# Tuning an antibody Fv against a Roseomonas mucosa mechanosensitive channel

The residue to look at first is a glutamate on a short helix of the target, a mechanosensitive ion channel from Roseomonas mucosa. Both chains of the starting antibody Fv meet at this acidic side chain.

Target sequence, possibly a single domain of the channel: MVEGPSLWSVLAETGAVDPAQPREQVRRVVLATGRDGCVAVLALGEIAPDFAGRPVLLALRMDGQALDPAALRLAVPGEVRGGRSVRDLARLEVLAPGEEPLPVPPGNAERH

Starting Fv: VH: EVQLQQSGPVLVKPGASVKISCKASDYTSTHYYMHWVRQSNGKSLEWIGRIYPSDDMISYKHNFKDKASLTVDKSSSTAYMELHSLTSEDSAVYYCARFGSGYWGQGTTLTVSS VL: QAVVTQESALTTSPGETVTLTCRSSTGDVTDEFLVNWVQEKPDHLFTGLIAGTSNRLPGVPARFSGSLIGDKAALTITGAQTEDEAIYFCALQYNAVYVFGGGTKLTVL

This is the structural model for those sequences.
């Protein structure tokens, strides 16, 4: 069992996405980078509530056990291979073609 | 225009419970956490807790987990905070807020007086 | 229990750059703290300025920016204006729980 906030809720809370702008949401991707340099890509529309609303989580607990906060992991449910379930998450970035990434979490850079 | 409208001021006696409402005027209310914060006598802010309406994930500051109960009515875009076993130390102005949008409610003044 | 510390008061002049800081008792402030900056104007008018350390929220003037400087979070106002006279709070997230600083009263003379 994987527990934690949804990826969408964190992006919205940090101001990295605008829930009131669905046209901007469909143009964007999330890049999740692990400390080993592994990168997974999600279209923002995969997780956005107005679109697919997929329950991608930032895992805080697995099988009833608390995870190390410094070793945060992305949980992408329902996939045969685990390559998008990034471990030791170091960066989350939201970007569209021709824009500079907005870091989330940690941090960000505003591009609009 | 105002995005978060809170219920009006409340005066109660010690031991009472009250329920404060916070109505969002837009359809994206379920896309954000709703936070609750209080300010006593114009001093620093105390974070109470937050609720994510879509899955009812709730977090409380430790000292408020037996004091406050957060709920949401998604059909009316209204968040609620119920405060229990009130004492004079709970007298404050209580705010709802969406941190990710920068909108705060206008505040609800709670006065607990014997 | 974590304590978040801010300057109690700062004074600046119109056109000047001023930086407000936010320190954690637990150590260096990093992006994992999801720093929020909030402005309080008279009659308890609260407005969020920055979320996620440096994301400027909709409608916030470009003169406001958030960053990490050394071991602290910082709010910088580049070219302060008289309407920026207010109290500024930071909030840090510790394991899904937020803690506010005591607030900095900024005077613009």
């Amino acid at each position: 069992m994987v527990e934690g906030p949804s990826l969408w809720s964190v992006l919205a809370e940090t101001g990295a996405v605008d829930p009131a702008q669905p046209r901007e949401q469909v143009r964007r991707v999330v890049l999740a980078t692990g400390r080993d340099g592994c990168v997974a890509v999600l279209a923002l529309g995969e997780i956005a509530p107005d679109f697919a609303g997929r329950p991608v989580l930032l895992a805080l607990r697995m099988d009833g056990q608390a995870l190390d906060p410094a070793a945060l992991r992305l949980a992408v449910p329902g996939e045969v291979r685990g390559g998008r379930s990034v471990r030791d998450l170091a960066r989350l970035e939201v970007l569209a073609p021709g824009e500079e990434p907005l870091p989330v979490p940690p941090g960000n850079a505003e591009r609009h | 225009e105002v995005q978060l409208q809170q219920s009006g001021p409340v005066l109660v006696k010690p031991g009472a419970s009250v329920k404060i409402s916070c109505k969002a005027s837009d359809y994206t209310s379920t896309h954000y956490y709703m936070h609750w914060v209080r300010q006593s006598n114009g001093k620093s802010l105390e974070w109470i807790g937050r609720i994510y309406p879509s899955d009812d994930m709730i977090s409380y500051k430790h000292n408020f987990k037996d004091k406050a109960s957060l709920t949401v009515d998604k059909s009316s875009s209204t968040a609620y905070m119920e405060l229990h076993s009130l004492t004079s130390e709970d007298s404050a102005v209580y705010y709802c807020a969406r941190f990710g949008s920068g909108y705060w409610g206008q505040g609800t003044t709670l006065t607990v007086s014997s | 229990q974590a304590v978040v510390t801010q300057e109690s008061a700062l004074t600046t002049s119109p056109g000047e750059t001023v930086t407000l800081t936010c320190r954690s008792s637990t150590g260096d402030v990093t992006d994992e703290f999801l720093v929020n900056w909030v402005q309080e104007k008279p009659d308890h008018l609260f407005t969020g300025l920055i979320a996620g350390t440096s994301n400027r929220l909709p409608g916030v003037p470009a003169r406001f920016s958030g960053s990490l400087i050394g071991d602290k979070a910082a709010l910088t106002i580049t070219g302060a204006q008289t309407e920026d006279e207010a109290i500024y709070f930071c909030a840090l997230q510790y394991n899904a729980v937020y803690v506010f600083g005591g607030g900095t009263k900024l005077t613009v003379l």

All structures and binding outcomes here come from computational predictions, and none is measured. Numbering is sequential along each chain and follows no antibody scheme. Binder residues are marked VH or VL, and unmarked residues belong to the target.

That glutamate, Glu13, starts with a salt bridge to VH Arg50 and hydrogen bonds to VH His35 and VL Tyr98. VH also covers Trp8, Ser9, Ala12 and Pro19, while VL meets the end of the helix at Thr14.

## The VH loops and their VL neighbours

The first variant combines VH H31N, VL D31N and VL N95F. VH His31 lies against Pro19 and Pro49 and hydrogen-bonds to Trp8 through its backbone. VL Asp31 has no regular partner, and VL Asn95 grazes Pro69. The variant is predicted to leave the Fv less able to bind, so the starting design stays.

VL Phe95 reaches Arg111, but the pose shifts. VH Asn31 loses Pro19, VH Thr28 leaves Ala20, and VH Tyr27 drops its hydrogen bond to Asp50. A loosened CDR-H1 may be the cost, though no single change can be blamed.

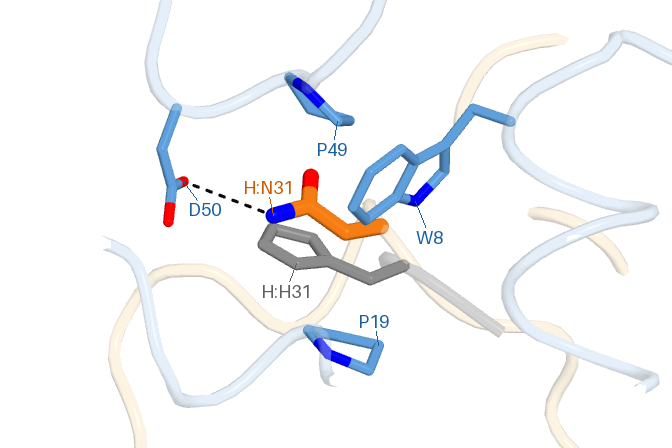
VH H31N beside Trp8, Pro19, Pro49 and Asp50, with the old side chain gray, the new one orange and target residues blue. The close-ups each come from a single predicted structure, whose polar contacts are dashed; the text goes by what most predictions agree on, which may be fewer bonds.

Next come VH Y33K, VL N55M and VL R56K. VH Tyr33 rests on Ser9 and Glu13, VL Asn55 touches Gly15 and hydrogen-bonds to the Thr14 backbone, and VL Arg56 makes no lasting contact. My guess from the modelling is that this set greatly weakens binding. No reliable complex emerges, so I can only suspect the loss of the ring along the helix, or of an amide whose hydrogen bond methionine cannot replace.

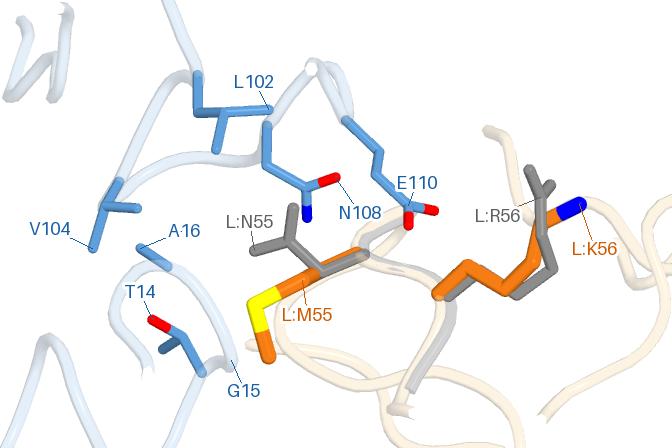
VL N55M and R56K laid onto the earlier pose, near Thr14, Gly15, Ala16 and Leu102.

VH M57I alters a CDR-H2 methionine lying against Gly4 and Pro5. Set against the best design so far, this variant is predicted to be a roughly equivalent binder, and it is not kept. The isoleucine only brushes Glu110, while VL Ala96 picks up Ala109. The methionine's contacts seem dispensable.

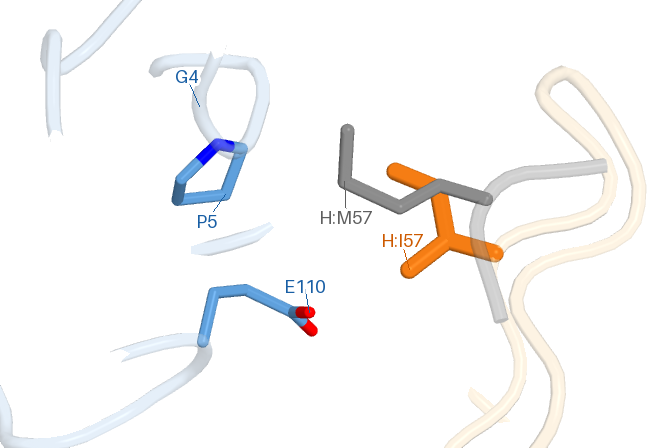
VH M57I with Gly4, Pro5 and Glu110.

Another variant joins VH H31S, VH M57L and VL N95Q. It replaces the histidine by Trp8, Pro19 and Pro49, the methionine by Gly4 and Pro5, and the asparagine near Pro69. Together these changes make predicted binding stronger, and all three are carried forward.

VH Ser31 hydrogen-bonds to Trp8 and nestles against it and Pro19. VH Leu57 keeps Pro5, and the longer VL Gln95 settles onto Pro69. The closer fit at Trp8 or Pro69 may outweigh losing the VH Tyr27 bond to Asp50 and the VH Tyr33 contact with Ser9, but the credit cannot be divided.

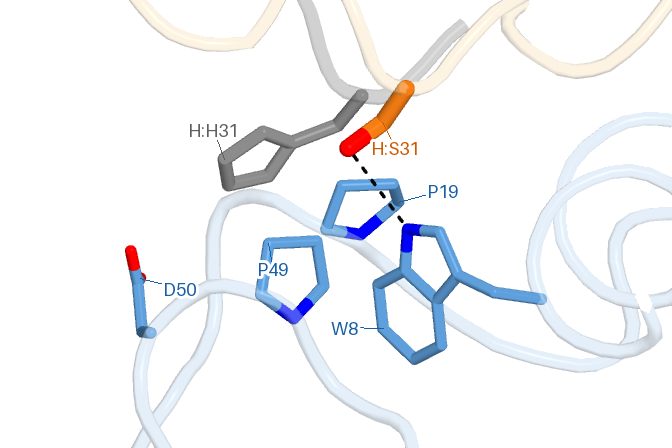
VH H31S among Trp8, Pro19, Pro49 and Asp50.

## Around Thr14 and the target's C-terminal stretch

VL L34N changes a CDR-L1 leucine that now only skims Thr14. In the prediction, this variant's engagement with the target intensifies, and it becomes the best design so far.

The asparagine itself makes only light contact with Glu13, Thr14, Pro105 and Gly107. The clearer gains are elsewhere: VL Glu32 forms backbone-to-backbone hydrogen bonds with Gly107 and Asn108, and VH Tyr33 regains Ser9. A compact polar residue may let the target's C-terminal stretch lie closer to CDR-L1 than leucine does.

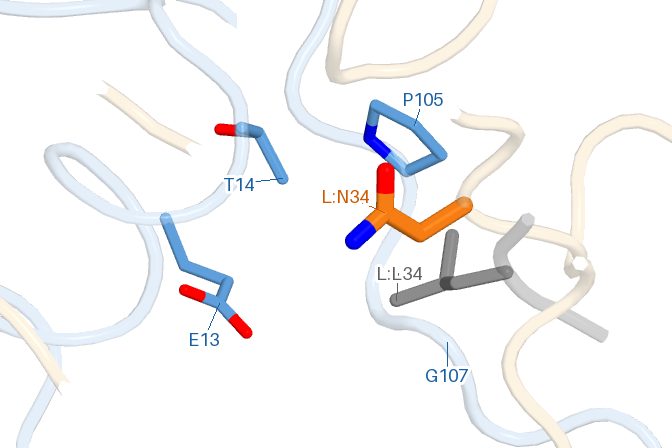
VL L34N with Glu13, Thr14, Pro105 and Gly107.

On that background, take VH S31W, VH F99H and VL D31L. VH Ser31 holds Trp8 and Pro19, VH Phe99 just reaches Glu13, and VL Asp31 brushes Pro105 and Pro106. This variant is expected to leave the Fv far less able to bind. It yields no trustworthy pose to inspect. Tryptophan could overcrowd the space that serine occupies, although the other changes may also matter.

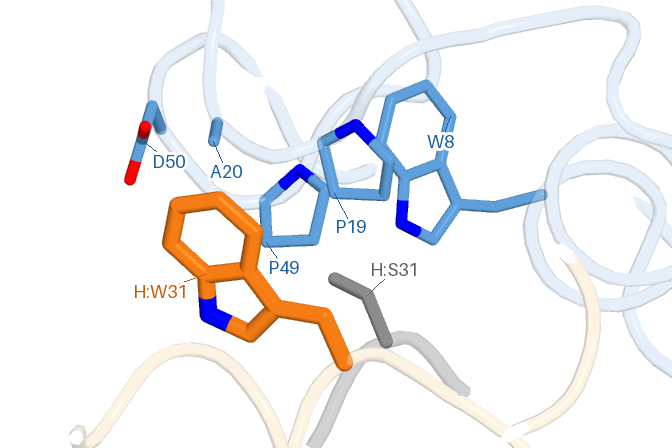
VH S31W laid onto the earlier pose, among Trp8, Pro19, Ala20, Pro49 and Asp50.

VL G52L replaces a CDR-L2 glycine whose backbone hydrogen-bonds to that of Thr14. My reading of the prediction is that it weakens binding severely. The Fv can no longer be placed with confidence, and here one change is responsible. Such a close approach between backbones probably leaves no room for leucine, or needs a conformation that glycine adopts most easily.

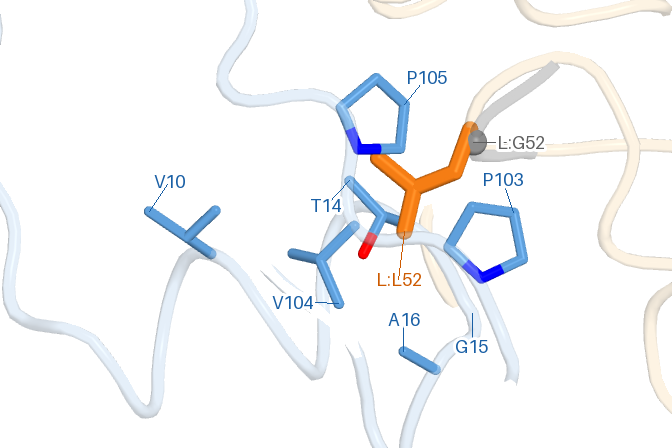
VL G52L laid onto the earlier pose, near Thr14, Gly15, Pro103 and Pro105.

The next variant carries VH Y27H, VL A51K and VL G52P. VH Tyr27 lightly touches Pro19, Ala20, Pro22 and Asp50, while the framework residue VL Ala51 sits against Thr14 and VL Gly52 bonds to it. Compared with the best design so far, this is computed to be a much weaker binder, with no dependable pose. Proline lacks a backbone NH and restricts the chain's shape, so the result fits a need for glycine, though the long lysine could contribute.

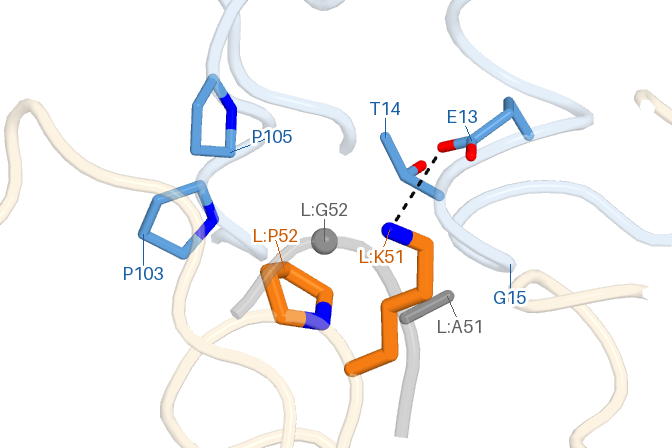
VL A51K and G52P with Glu13, Thr14, Gly15, Pro103 and Pro105.

VL F33V, G52W and V97W span all the VL loops. VL Phe33 contacts Ala109, VL Gly52 pairs with Thr14, and VL Val97 leans on Arg111. These changes make modelled binding far weaker, and no convincing complex forms. Tryptophan in place of the glycine is my main suspect, given the leucine result, but it is not tested alone.

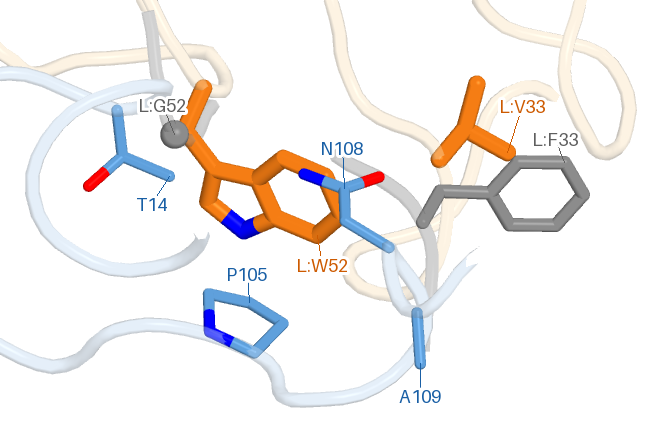
VL G52W and F33V with Thr14, Pro105, Asn108 and Ala109.

## Glu13 and the surrounding loops

VH R50T replaces the arginine that forms the salt bridge with Glu13. This variant's engagement with the target is predicted to fade, so arginine stays.

The short, neutral threonine finds no stable partner. VH Asp55 gains a hydrogen bond to the Ser6 backbone, but VL loses backbone bonds to Asn108 and Ala109, along with the VL Val97 contact with Arg111. The charge pair plausibly helps position the whole Fv as well as attracting Glu13.

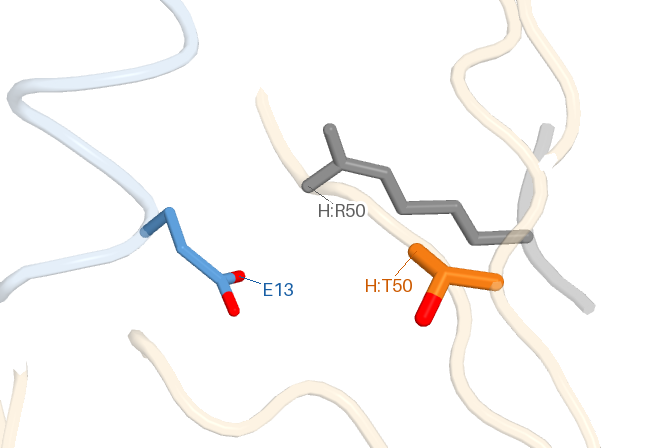
VH R50T and Glu13.

Now consider VH Y52F, VL N34L and VL Q95N. VH Tyr52 rests on Ser9, and VL Asn34 skims Glu13, Thr14, Pro105 and Gly107. VL Gln95 contacts Pro69 and Asn108 and pairs its backbone with Gly107 and Ala109. The variant is predicted to leave the Fv much less able to bind.

VH Phe52 contacts Trp8 and Ser9, and VL Leu34 presses on Thr14, Pro105 and Gly107. However, VL Asn95 trades the glutamine's contacts for a backbone bond to Asn108, and VH Ser31 holds Trp8 only through its backbone. Both VL changes undo earlier ones, and the added hydrophobic contact apparently fails to offset the rearranged hydrogen bonds.

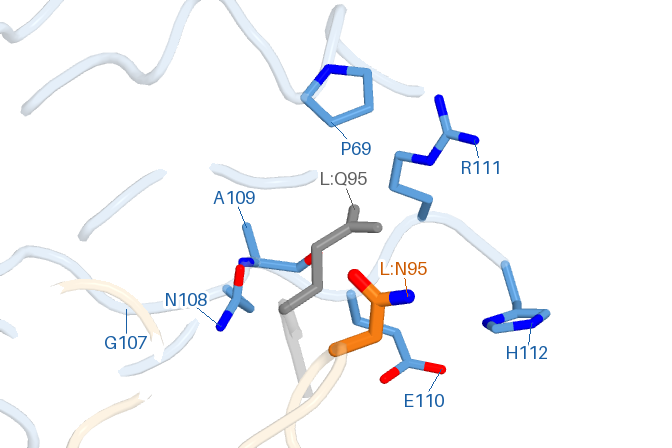
VL Q95N with Pro69 and the stretch from Gly107 to His112.

VL N34R puts a long, positively charged side chain where asparagine lightly meets Glu13, Thr14, Pro105 and Gly107. My guess, going by the model, is that it sharply weakens binding.

The pose shifts, and the arginine forms a salt bridge with Glu99 while sitting near the like charges of Arg27 and Arg28. VH loses packing against Trp8, Ser9 and Pro5. Arginine probably does not fit the original site, and a new salt bridge is little help if the rest of the interface slips.

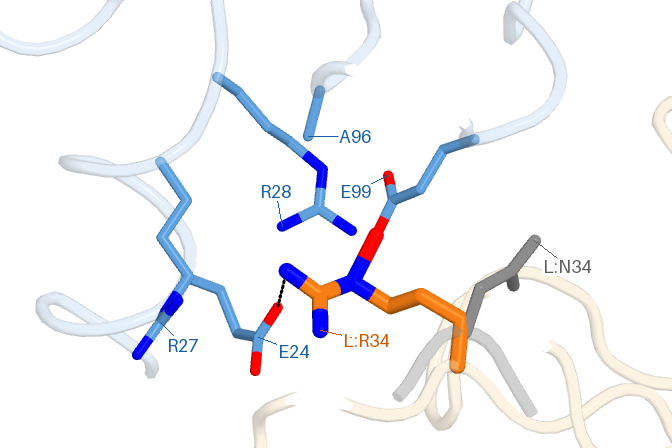
VL N34R with the old binder laid onto the new pose, near Glu24, Arg27, Arg28 and Glu99.

VH S31H, VH Y32D and VL E32V come together. VH Ser31 engages Trp8 and Pro19, and VH Tyr32 covers Ala12 and Pro19. VL Glu32 runs along Gly107, Asn108 and Ala109. Against the best design so far, this is a far weaker predicted binder.

VH Tyr27 recovers its bond to Asp50, but neither new VH residue holds Pro19. VL Val32 keeps only the Gly107 backbone bond, and CDR-L3 loses packing at Gly107, Arg111 and Pro69. Aspartate seems a poor substitute for a ring on a nonpolar patch, though the losses span both chains.

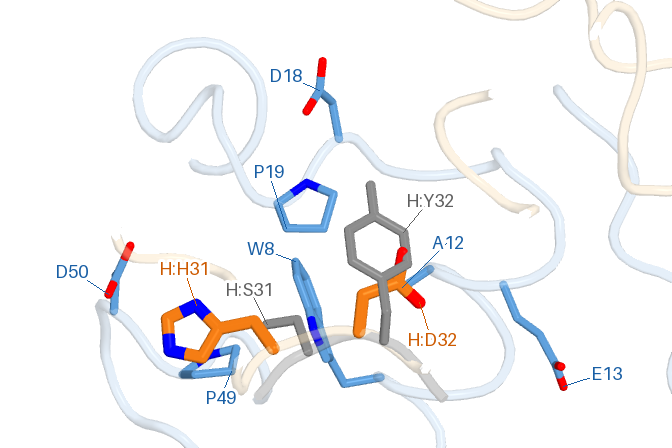
VH S31H and Y32D near Trp8, Ala12, Asp18, Pro19 and Pro49.

Another variant combines VH G100K, VL F33W and VL Y94F. VH Gly100, in CDR-H3, grazes Ala12, Glu13 and Gly15. Both VL aromatics contact Ala109, and VL Tyr94 also meets Arg111. The changes make computed binding much weaker. Without a credible pose the contacts cannot explain why, but lysine may collide with the helix where glycine slips past.

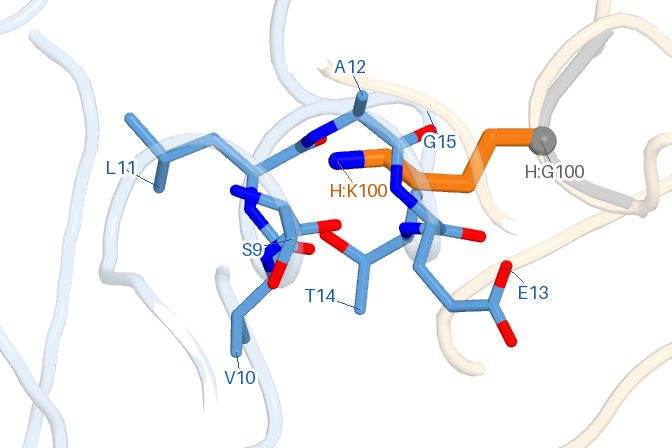
VH G100K laid onto the earlier pose, beside Ser9 through Gly15.

## VL contacts at Arg111 and Thr14

VL V97A trims the CDR-L3 valine that leans on Arg111. This variant's modelled engagement remains about steady, and it is not adopted. Alanine hardly reaches Arg111, which suggests that this particular contact contributes little.

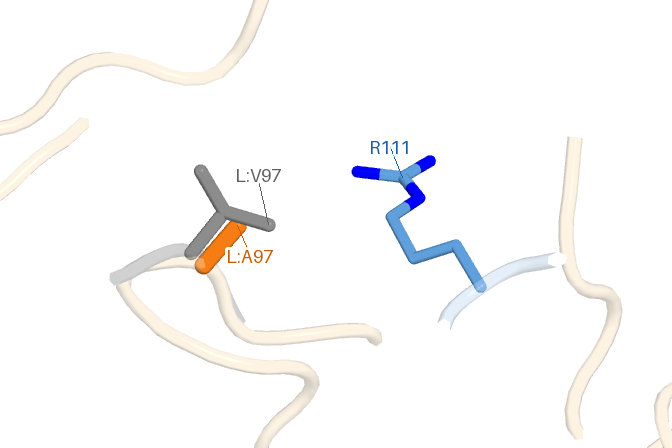
VL V97A next to Arg111.

VL A51N adds an amide where alanine sits against Thr14. The variant is predicted to leave the Fv about as able to bind as before, so alanine stays. The asparagine keeps Thr14 and hydrogen-bonds to the Glu13 backbone, while VL Asn34 closes on Thr14. The new bond may merely repay the cost of stripping water from the amide.

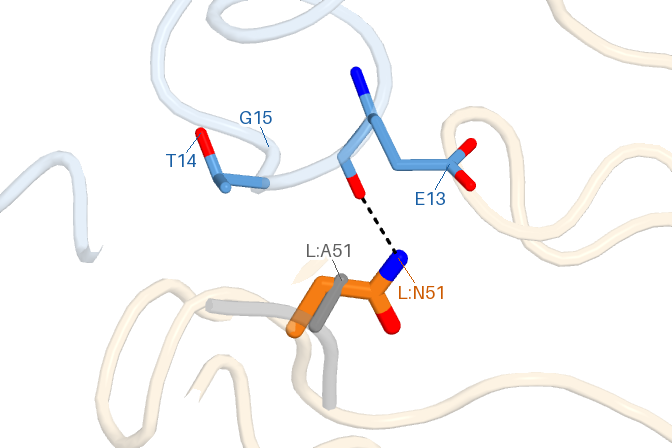
VL A51N with Glu13, Thr14 and Gly15.

## The interface as a whole

The best design overall carries VH H31S, VH M57L, VL L34N and VL N95Q. It has a confidently modelled interface and is predicted to bind far better than the starting Fv.

Its sequence: VH: EVQLQQSGPVLVKPGASVKISCKASDYTSTSYYMHWVRQSNGKSLEWIGRIYPSDDLISYKHNFKDKASLTVDKSSSTAYMELHSLTSEDSAVYYCARFGSGYWGQGTTLTVSS VL: QAVVTQESALTTSPGETVTLTCRSSTGDVTDEFNVNWVQEKPDHLFTGLIAGTSNRLPGVPARFSGSLIGDKAALTITGAQTEDEAIYFCALQYQAVYVFGGGTKLTVL

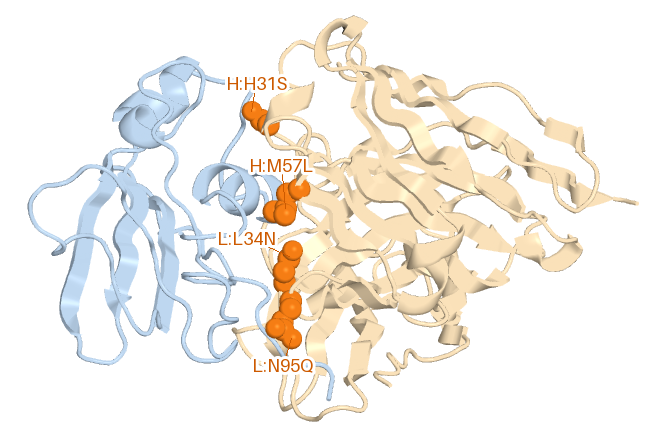
The whole final complex, with the target pale blue, the binder pale orange and side chains that differ from the start as orange spheres.

The predictions favor a binder that surrounds Glu13 with a positive charge from VH Arg50 and hydrogen bonds from VH His35 and VL Tyr98. Aromatic rings at VH 32, 33 and 52 cover the helix. Serine at VH 31 and glutamine at VL 95 appear to suit Trp8 and Pro69 respectively, though their gain is seen only together with leucine at VH 57.

Near Thr14, the models favor glycine at VL 52 and a compact, neutral asparagine at VL 34, with VL Asn55 bonding to the target's backbone. VL 32 and VL 95 then hold Gly107 to Ala109 through their own backbones. There is some latitude at VH 57, VL 51 and VL 97, where modest changes make little predicted difference.

On this evidence, avoid removing the charge partner of Glu13, replacing VL Gly52, or putting arginine or leucine at VL 34. Bulky residues at VH 31 or VH 100, and charged replacements for VH Tyr32 or Tyr33, also look unfavorable, although those warnings rest only on combined changes.